Mutating a minibinder against pyruvate ferredoxin oxidoreductase

The target is pyruvate ferredoxin oxidoreductase from Gammaproteobacteria, possibly a single domain of it.

Target sequence: MSASERQLRLSGSGGQCLQLGAKVLADALALEGLYVAQSQAYEPTSRGGLSRSDLVACDGAVDYPLVTRLDYLMILDQVAAEVSRDLVHAGTVVLLDSEQVTSPPATAAAIYSLGFTEAARRVGNVRTANMVALGSLVEISHICAHETLENALARCLPARLLEVNLEAVREGRRMASGVVATPAKAIAER

Starting binder: MKELEFAFPPLDDKKVSITFYFPDGSYLKLENNRRQARVRIYAEEEYLEALFEMAQKLVEILRR

Backbone model:
Amino acid sequence: MSASERQLRLSGSGGQCLQLGAKVLADALALEGLYVAQSQAYEPTSRGGLSRSDLVACDGAVDYPLVTRLDYLMILDQVAAEVSRDLVHAGTVVLLDSEQVTSPPATAAAIYSLGFTEAARRVGNVRTANMVALGSLVEISHICAHETLENALARCLPARLLEVNLEAVREGRRMASGVVATPAKAIAER
Amino acid sequence: MKELEFAFPPLDDKKVSITFYFPDGSYLKLENNRRQARVRIYAEEEYLEALFEMAQKLVEILRR
């Protein structure tokens, strides 16, 4: 049973809190009645190492918990740009941080290149780039309601961190509204 | 809700964590490291046997 299954990967480097981003989204999807499998592979802890967290979500039981073909791929750092190539297809939607990913992956998939890190600085904390990207992902994908995403964020974060991360999610929603995907080759020439 | 924890021999050298979240707030979590493949289940009692069987299948998937 997988007719309404969606597979997502959040990827980047260590220190970008990708596991927290995926957990917030998983909680949001579960609040909306979905079954969700979250997985991650740990690399040795070093600055700049590959980090990724995956979700498989379905309105029925999740029979296989690992990603095999991505509907959505988020890339928040150059180190993650090419590692998911075998999971990407023409129907995959890629979101990447325009500041951190200067050599986008070669792919037929649609790419949304957005300034997540820049937006995080504007809301006051560069470490919220993962939450900016998450807000953009929800706006582009409509995988859950934004209200549910914000509720999940409040459940996952200590109160002192909540306000700036809510601002980050809302900025991500705003910046993704009406954005048109661009070809990977055009992004690389920038 | 009941909470169970148990372990299998380590699957391989990979450090991996998988969590299934269910709408009723229950979950099954597997964490593999070089020492063990630890499983935690949090669910109503009537689901524990099914989730244990699911954990066994998950371990088989990860051993490949």
């Amino acid at each position: 049973m997988s007719a309404s299954e969606r597979q997502l990967r959040l990827s980047g480097s260590g220190g970008q809190c990708l596991q927290l981003g995926a957990k917030v989204l998983a909680d949001a999807l579960a609040l909306e009645g979905l079954y969700v499998a979250q997985s991650q592979a740990y690399e040795p802890t070093s600055r700049g190492g590959l980090s990724r967290s995956d979700l498989v979500a379905c309105d029925g039981a999740v029979d296989y918990p690992l990603v095999t073909r991505l509907d959505y791929l988020m890339i928040l750092d150059q180190v993650a740009a090419e590692v998911s190539r075998d999971l990407v297809h023409a129907g995959t939607v890629v979101l990447l941080d325009s500041e951190q990913v200067t050599s986008p992956p070669a792919t037929a998939a649609a790419i949304y290149s957005l300034g997540f890190t820049e937006a995080a600085r504007r809301v006051g904390n560069v470490r919220t780039a993962n939450m900016v990207a998450l807000g953009s992902l929800v706006e582009i994908s409509h995988i859950c309601a934004h209200e549910t995403l914000e509720n999940a964020l409040a459940r996952c974060l200590p109160a002192r961190l909540l306000e700036v991360n809510l601002e980050a999610v809302r900025e991500g929603r705003r910046m993704a509204s009406g954005v048109v995907a661009t070809p990977a080759k055009a992004i690389a020439e920038r | 809700m009941k909470e169970l924890e148990f372990a299998f021999p380590p699957l391989d050298d990979k450090k991996v964590s998988i969590t299934f979240y269910f709408p009723d707030g229950s979950y099954l979590k597997l964490e593999n490291n070089r020492r063990q493949a630890r499983v935690r289940i949090y669910a109503e009692e009537e689901y524990l046997e099914a989730l244990f069987e699911m954990a066994q299948k998950l371990v088989e998937i990860l051993r490949r």

All structures and outcomes here are predicted by a structural model, and none has been verified by measurement.

What does L62W, in the binder's helix, do to the starting design?

Result: The mutant underperforms in silico. L62 only grazes target L66, and with tryptophan the model cannot place the binder reliably, perhaps because the ring is too bulky. The starting design remains the parent sequence, the best so far and the basis for the next mutant.

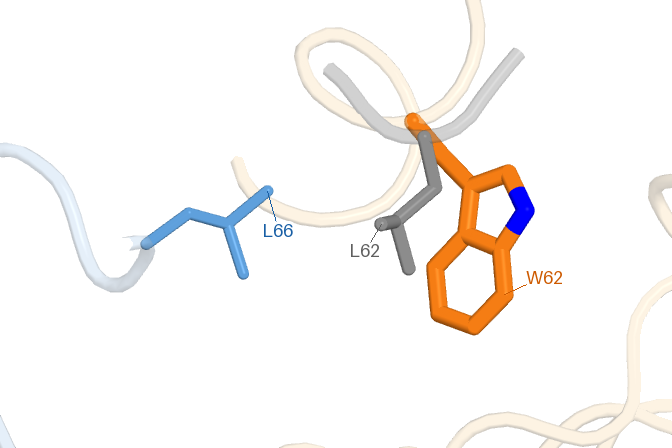
L62W near target L66, with the old side chain gray, the new one orange and target residues blue. Each close-up shows one of several predicted models, with close polar atoms joined by dashes; the discussion ignores those that don't recur across predictions.

How does K15D, a charge reversal in a binder loop, fare?

Result: It underperforms the parent sequence in silico and is dropped. K15 lightly touches target Q40, A41 and Y42, while the mutant has no dependable binding pose. A short, acidic side chain may suit this spot poorly.

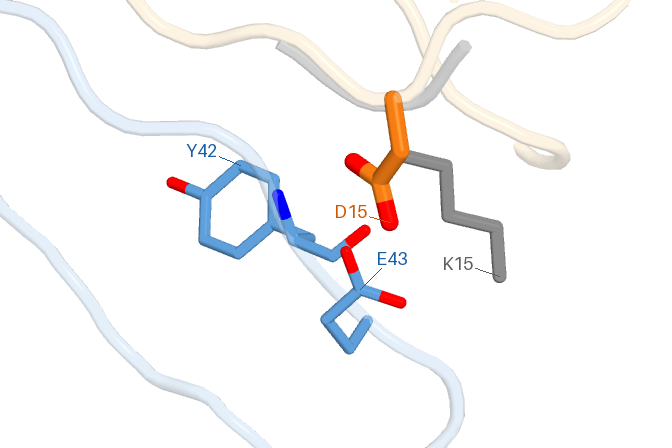
K15D laid onto the parent's pose, with target Y42 and E43.

What happens with T19V, on the binder's second strand?

Result: The mutant is on a par with its parent in silico, so T19 stays. Both residues hydrogen-bond to target Q38 backbone to backbone, which needs no side-chain hydroxyl. Binder Y21 gains packing against target Q38, while binder P23 loses it against target L34.

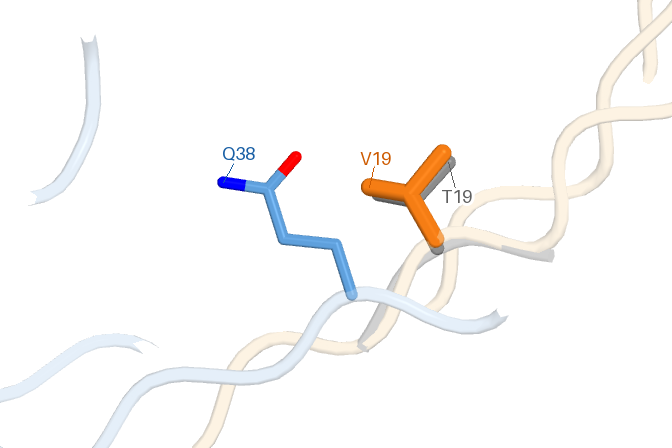
T19V beside target Q38.

What is the effect of I61V, in the helix?

Result: Performance in silico is essentially unchanged, and I61 is retained. Valine rests against target Y64 as isoleucine does, so the extra carbon seems dispensable.

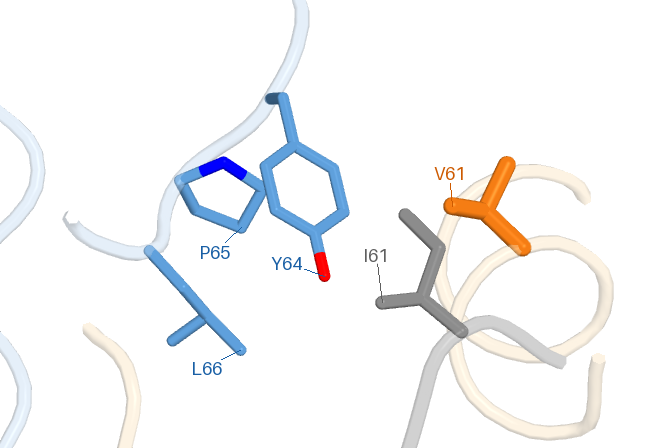
I61V with target Y64, P65 and L66.

How does F20Y, on the second strand, compare?

Result: It outperforms in silico and becomes the parent sequence. Tyrosine keeps phenylalanine's packing against target A37, V62 and P65, and adds a hydrogen bond to the backbone of target D63. A ring bearing a polar group may suit this meeting of nonpolar side chains and accessible backbone.

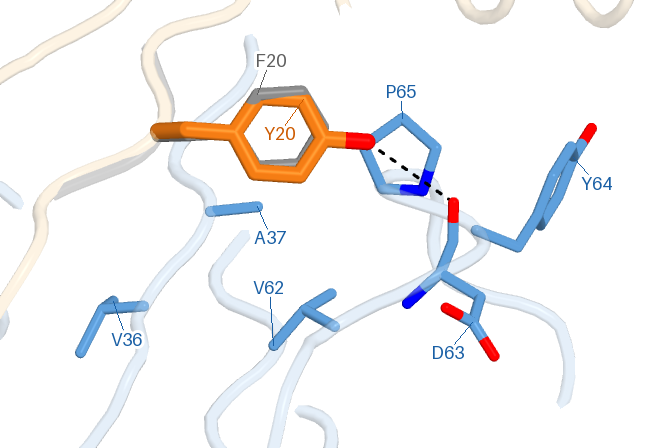
F20Y among target A37, V62, D63 and P65.

What comes of I18V, on the same strand?

Result: This mutant outperforms its parent in silico and is carried forward. Valine still meets target S39 and P65 but no longer reaches L66. Binder I61 gains contact with target P65, while binder S17 and Y21 lose packing against target Q40 and K23, respectively. The smaller residue may let the helix settle closer, though the contacts give no clear explanation.

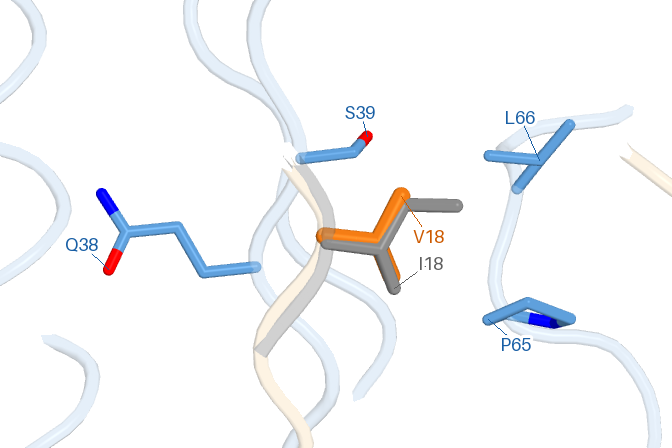
I18V with target S39, P65 and L66.

What do V16K and F22Y do together on this strand?

Result: The pair underperforms by a wide margin in silico and is discarded. K16 skims target Q40 and A41 as valine does, and Y22 lies against target Y35 as phenylalanine does. Binder Y20's hydrogen bond to target D63, which comes and goes between models, is present. These contacts do not explain the drop, and neither mutation can be singled out.

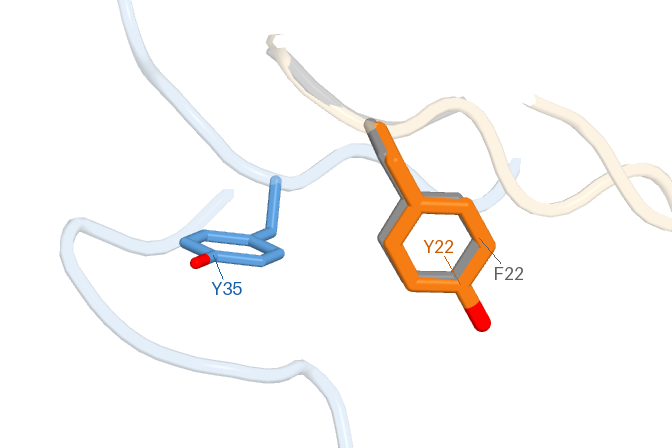
F22Y, one mutation of the pair, beside target Y35.

How does the helix respond to L62K?

Result: In silico, the mutant underperforms heavily, so L62 stays. Leucine's faint contact with target L66 gives way to no lasting contact. Since tryptophan also fares poorly, this position may need a medium-sized nonpolar residue, possibly for the binder's own packing.

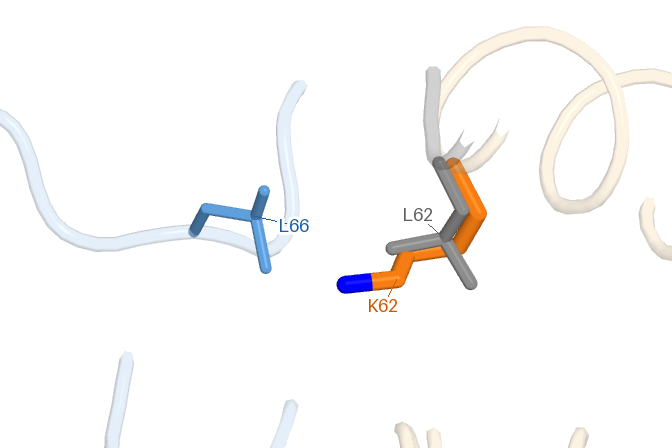
L62K near target L66.

What follows from F22D, on the second strand?

Result: The mutant underperforms in silico and is set aside. F22 lies against target Y35, whereas aspartate makes no persistent contact and the binder adopts a different pose. The lost aromatic packing may help hold this end of the strand in place.

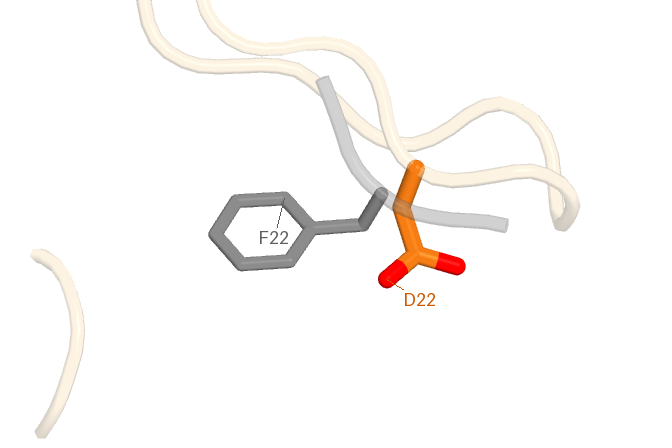
F22D, with the old binder laid onto the new pose and no target residue close enough to draw.

How does V16E on the strand, combined with M54K in the helix, perform?

Result: The double mutant outperforms in silico and is the new parent sequence. E16 packs against target A41, which valine only brushes. M54 has no regular target contact, but K54 forms a salt bridge with target D63 and a hydrogen bond to the backbone of target V62. Binder Y20's bond to target D63 is present again, and binder L62 packs against target L66. The charge pairing is a plausible contributor, but neither mutation is tested alone.

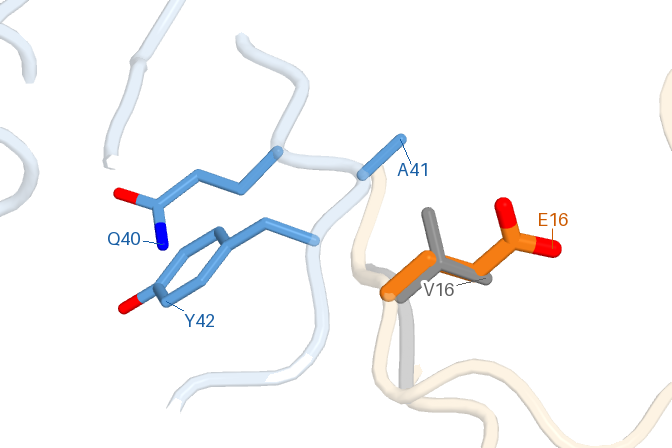
V16E, one mutation of the pair, with target Q40, A41 and Y42.

What does K15I do in the loop?

Result: It outperforms the parent sequence in silico and is kept. In the parent, K15 pairs its backbone with target Y42. I15 instead packs against target L66, and binder K14 takes over the bond to Y42. Binder E16 gains packing and backbone pairing with target Q40, while binder V18 loses contact with target S39. The nonpolar contact may draw the loop into an arrangement that extends the strand pairing.

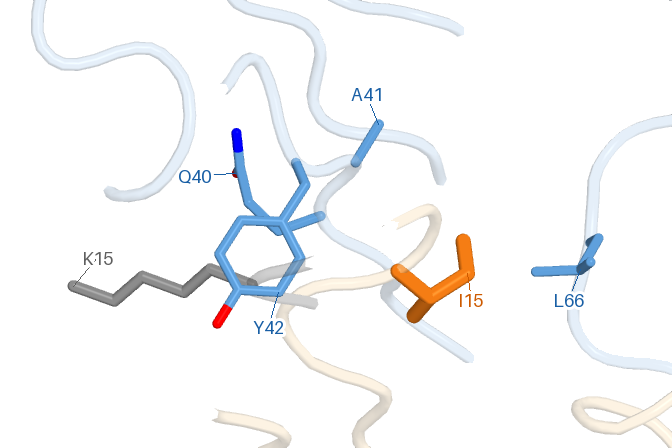
K15I with target Q40, A41, Y42 and L66, the old binder laid onto the new pose.

What difference does L58I make in the helix?

Result: The two designs perform about equally in silico, and L58 remains. Isoleucine loses leucine's contact with target P65, but binder L62 now reaches that proline and binder E16 packs against target A41. These gains may offset the loss.

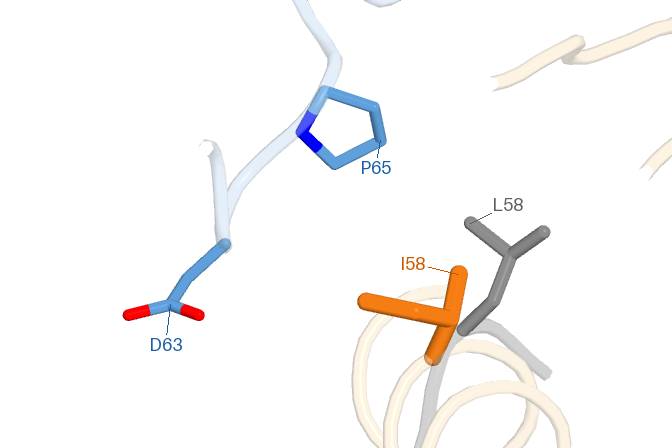
L58I near target D63 and P65.

How does Y20H fare on the second strand?

Result: It holds level in silico, so Y20 stays. Histidine keeps the contact with target V62 but loses those with A37 and P65 and the hydrogen bond to D63, while binder E16 gains target A41. Tyrosine's hydrogen bond is therefore not essential, and the contacts leave the tie largely unexplained.

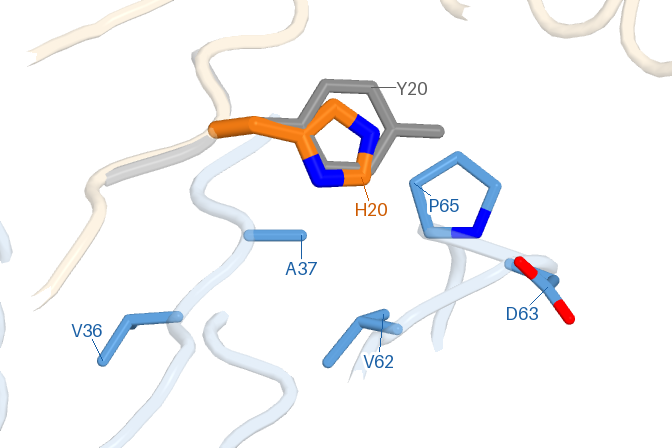
Y20H among target A37, V62, D63 and P65.

What about T19Q, next door?

Result: The mutant roughly matches its parent in silico and is not adopted. The backbone pairing with target Q38 survives, as it does with valine, suggesting that the side chain matters little. Binder N32 loses its hydrogen bond to target Y42 at no evident cost.

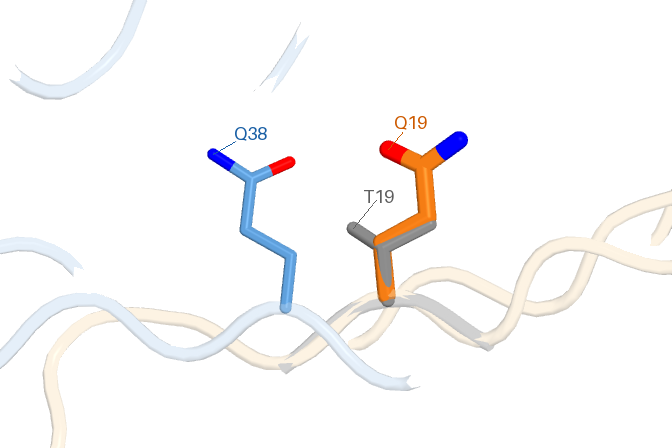
T19Q beside target Q38.

What is the outcome of N32Y, on the third strand?

Result: The mutant underperforms sharply in silico, and N32 is retained. Asparagine's hydrogen bond to target Y42 disappears, and tyrosine finds no stable contact. Binder E16 loses packing against target Q40 and Y42, and binder Y20 loses its bond to target D63, although binder K14 and V18 gain target E43 and S39, respectively. Because T19Q loses the same Y42 bond harmlessly, wider disruption by the bulky ring is the likelier cause.

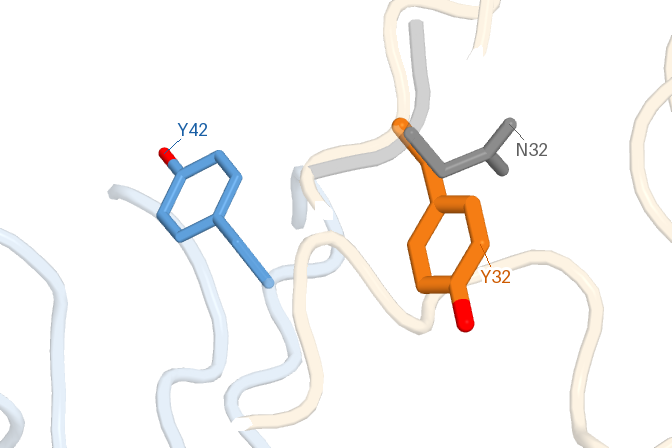
N32Y near target Y42.

How do I15S in the loop and Y21N on the second strand fare together?

Result: They underperform greatly in silico and are not kept. S15 trades isoleucine's contact with target L66 for packing and backbone pairing with target Y42. Binder K14 loses its bond to Y42, and binder E16 its hold on target Q40. N21 preserves the backbone pairing with target V36 but loses tyrosine's packing against A26, V36 and Q38 and its hydrogen bond to Q38. Both mutations remove nonpolar surface, and either could be responsible.

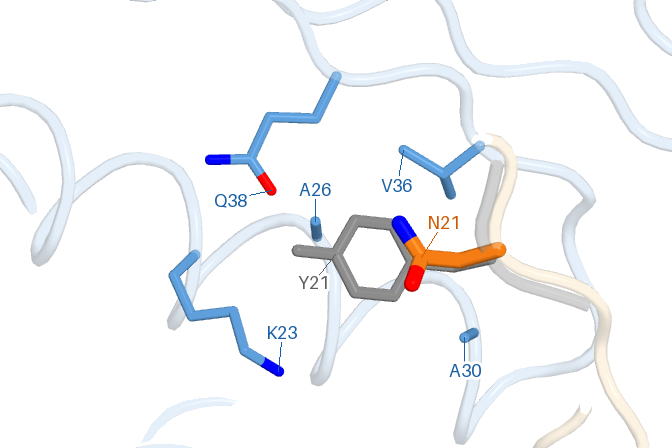
Y21N, one mutation of the pair, with target A26, V36 and Q38.

The best design overall carries K15I, V16E, I18V, F20Y and M54K. It far outperforms the start in silico, and its interface is predicted with confidence.

Final binder: MKELEFAFPPLDDKIESVTYYFPDGSYLKLENNRRQARVRIYAEEEYLEALFEKAQKLVEILRR

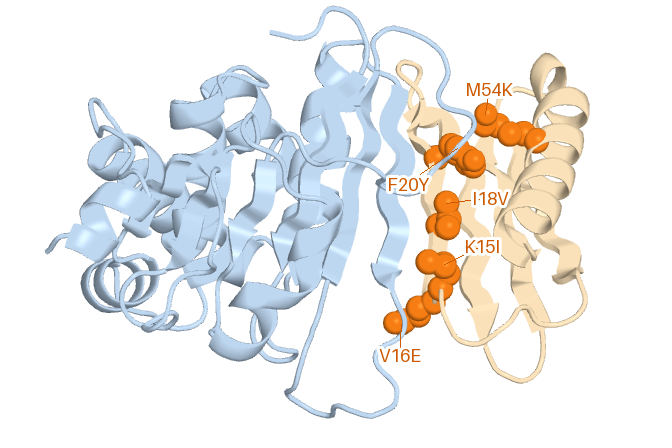
The final complex, with the target pale blue, the binder pale orange and the side chains that differ from the start as orange spheres.

The predictions favor a binder that pairs its backbone along the target's strand and the following loop: binder K14 with target Y42, E16 and S17 with Q40, T19 with Q38, and Y21 with V36. Position 19 accepts varied side chains. Its neighbors are rings: tyrosine or histidine at 20 by target V62, tyrosine at 21 over target A26, V36 and Q38, and phenylalanine at 22, with P23, against target Y35.

Around target Y64, P65 and L66, the model prefers aliphatic binder residues: isoleucine at 15, valine at 18, leucine or isoleucine at 58, isoleucine or valine at 61, and leucine at 62. Binder K54, opposite target D63, and E16 are favored as a pair.

The predictions argue against aspartate at binder position 15 or 22, tryptophan or lysine at 62, and tyrosine at 32. They also disfavor V16K with F22Y and I15S with Y21N, though only as combinations.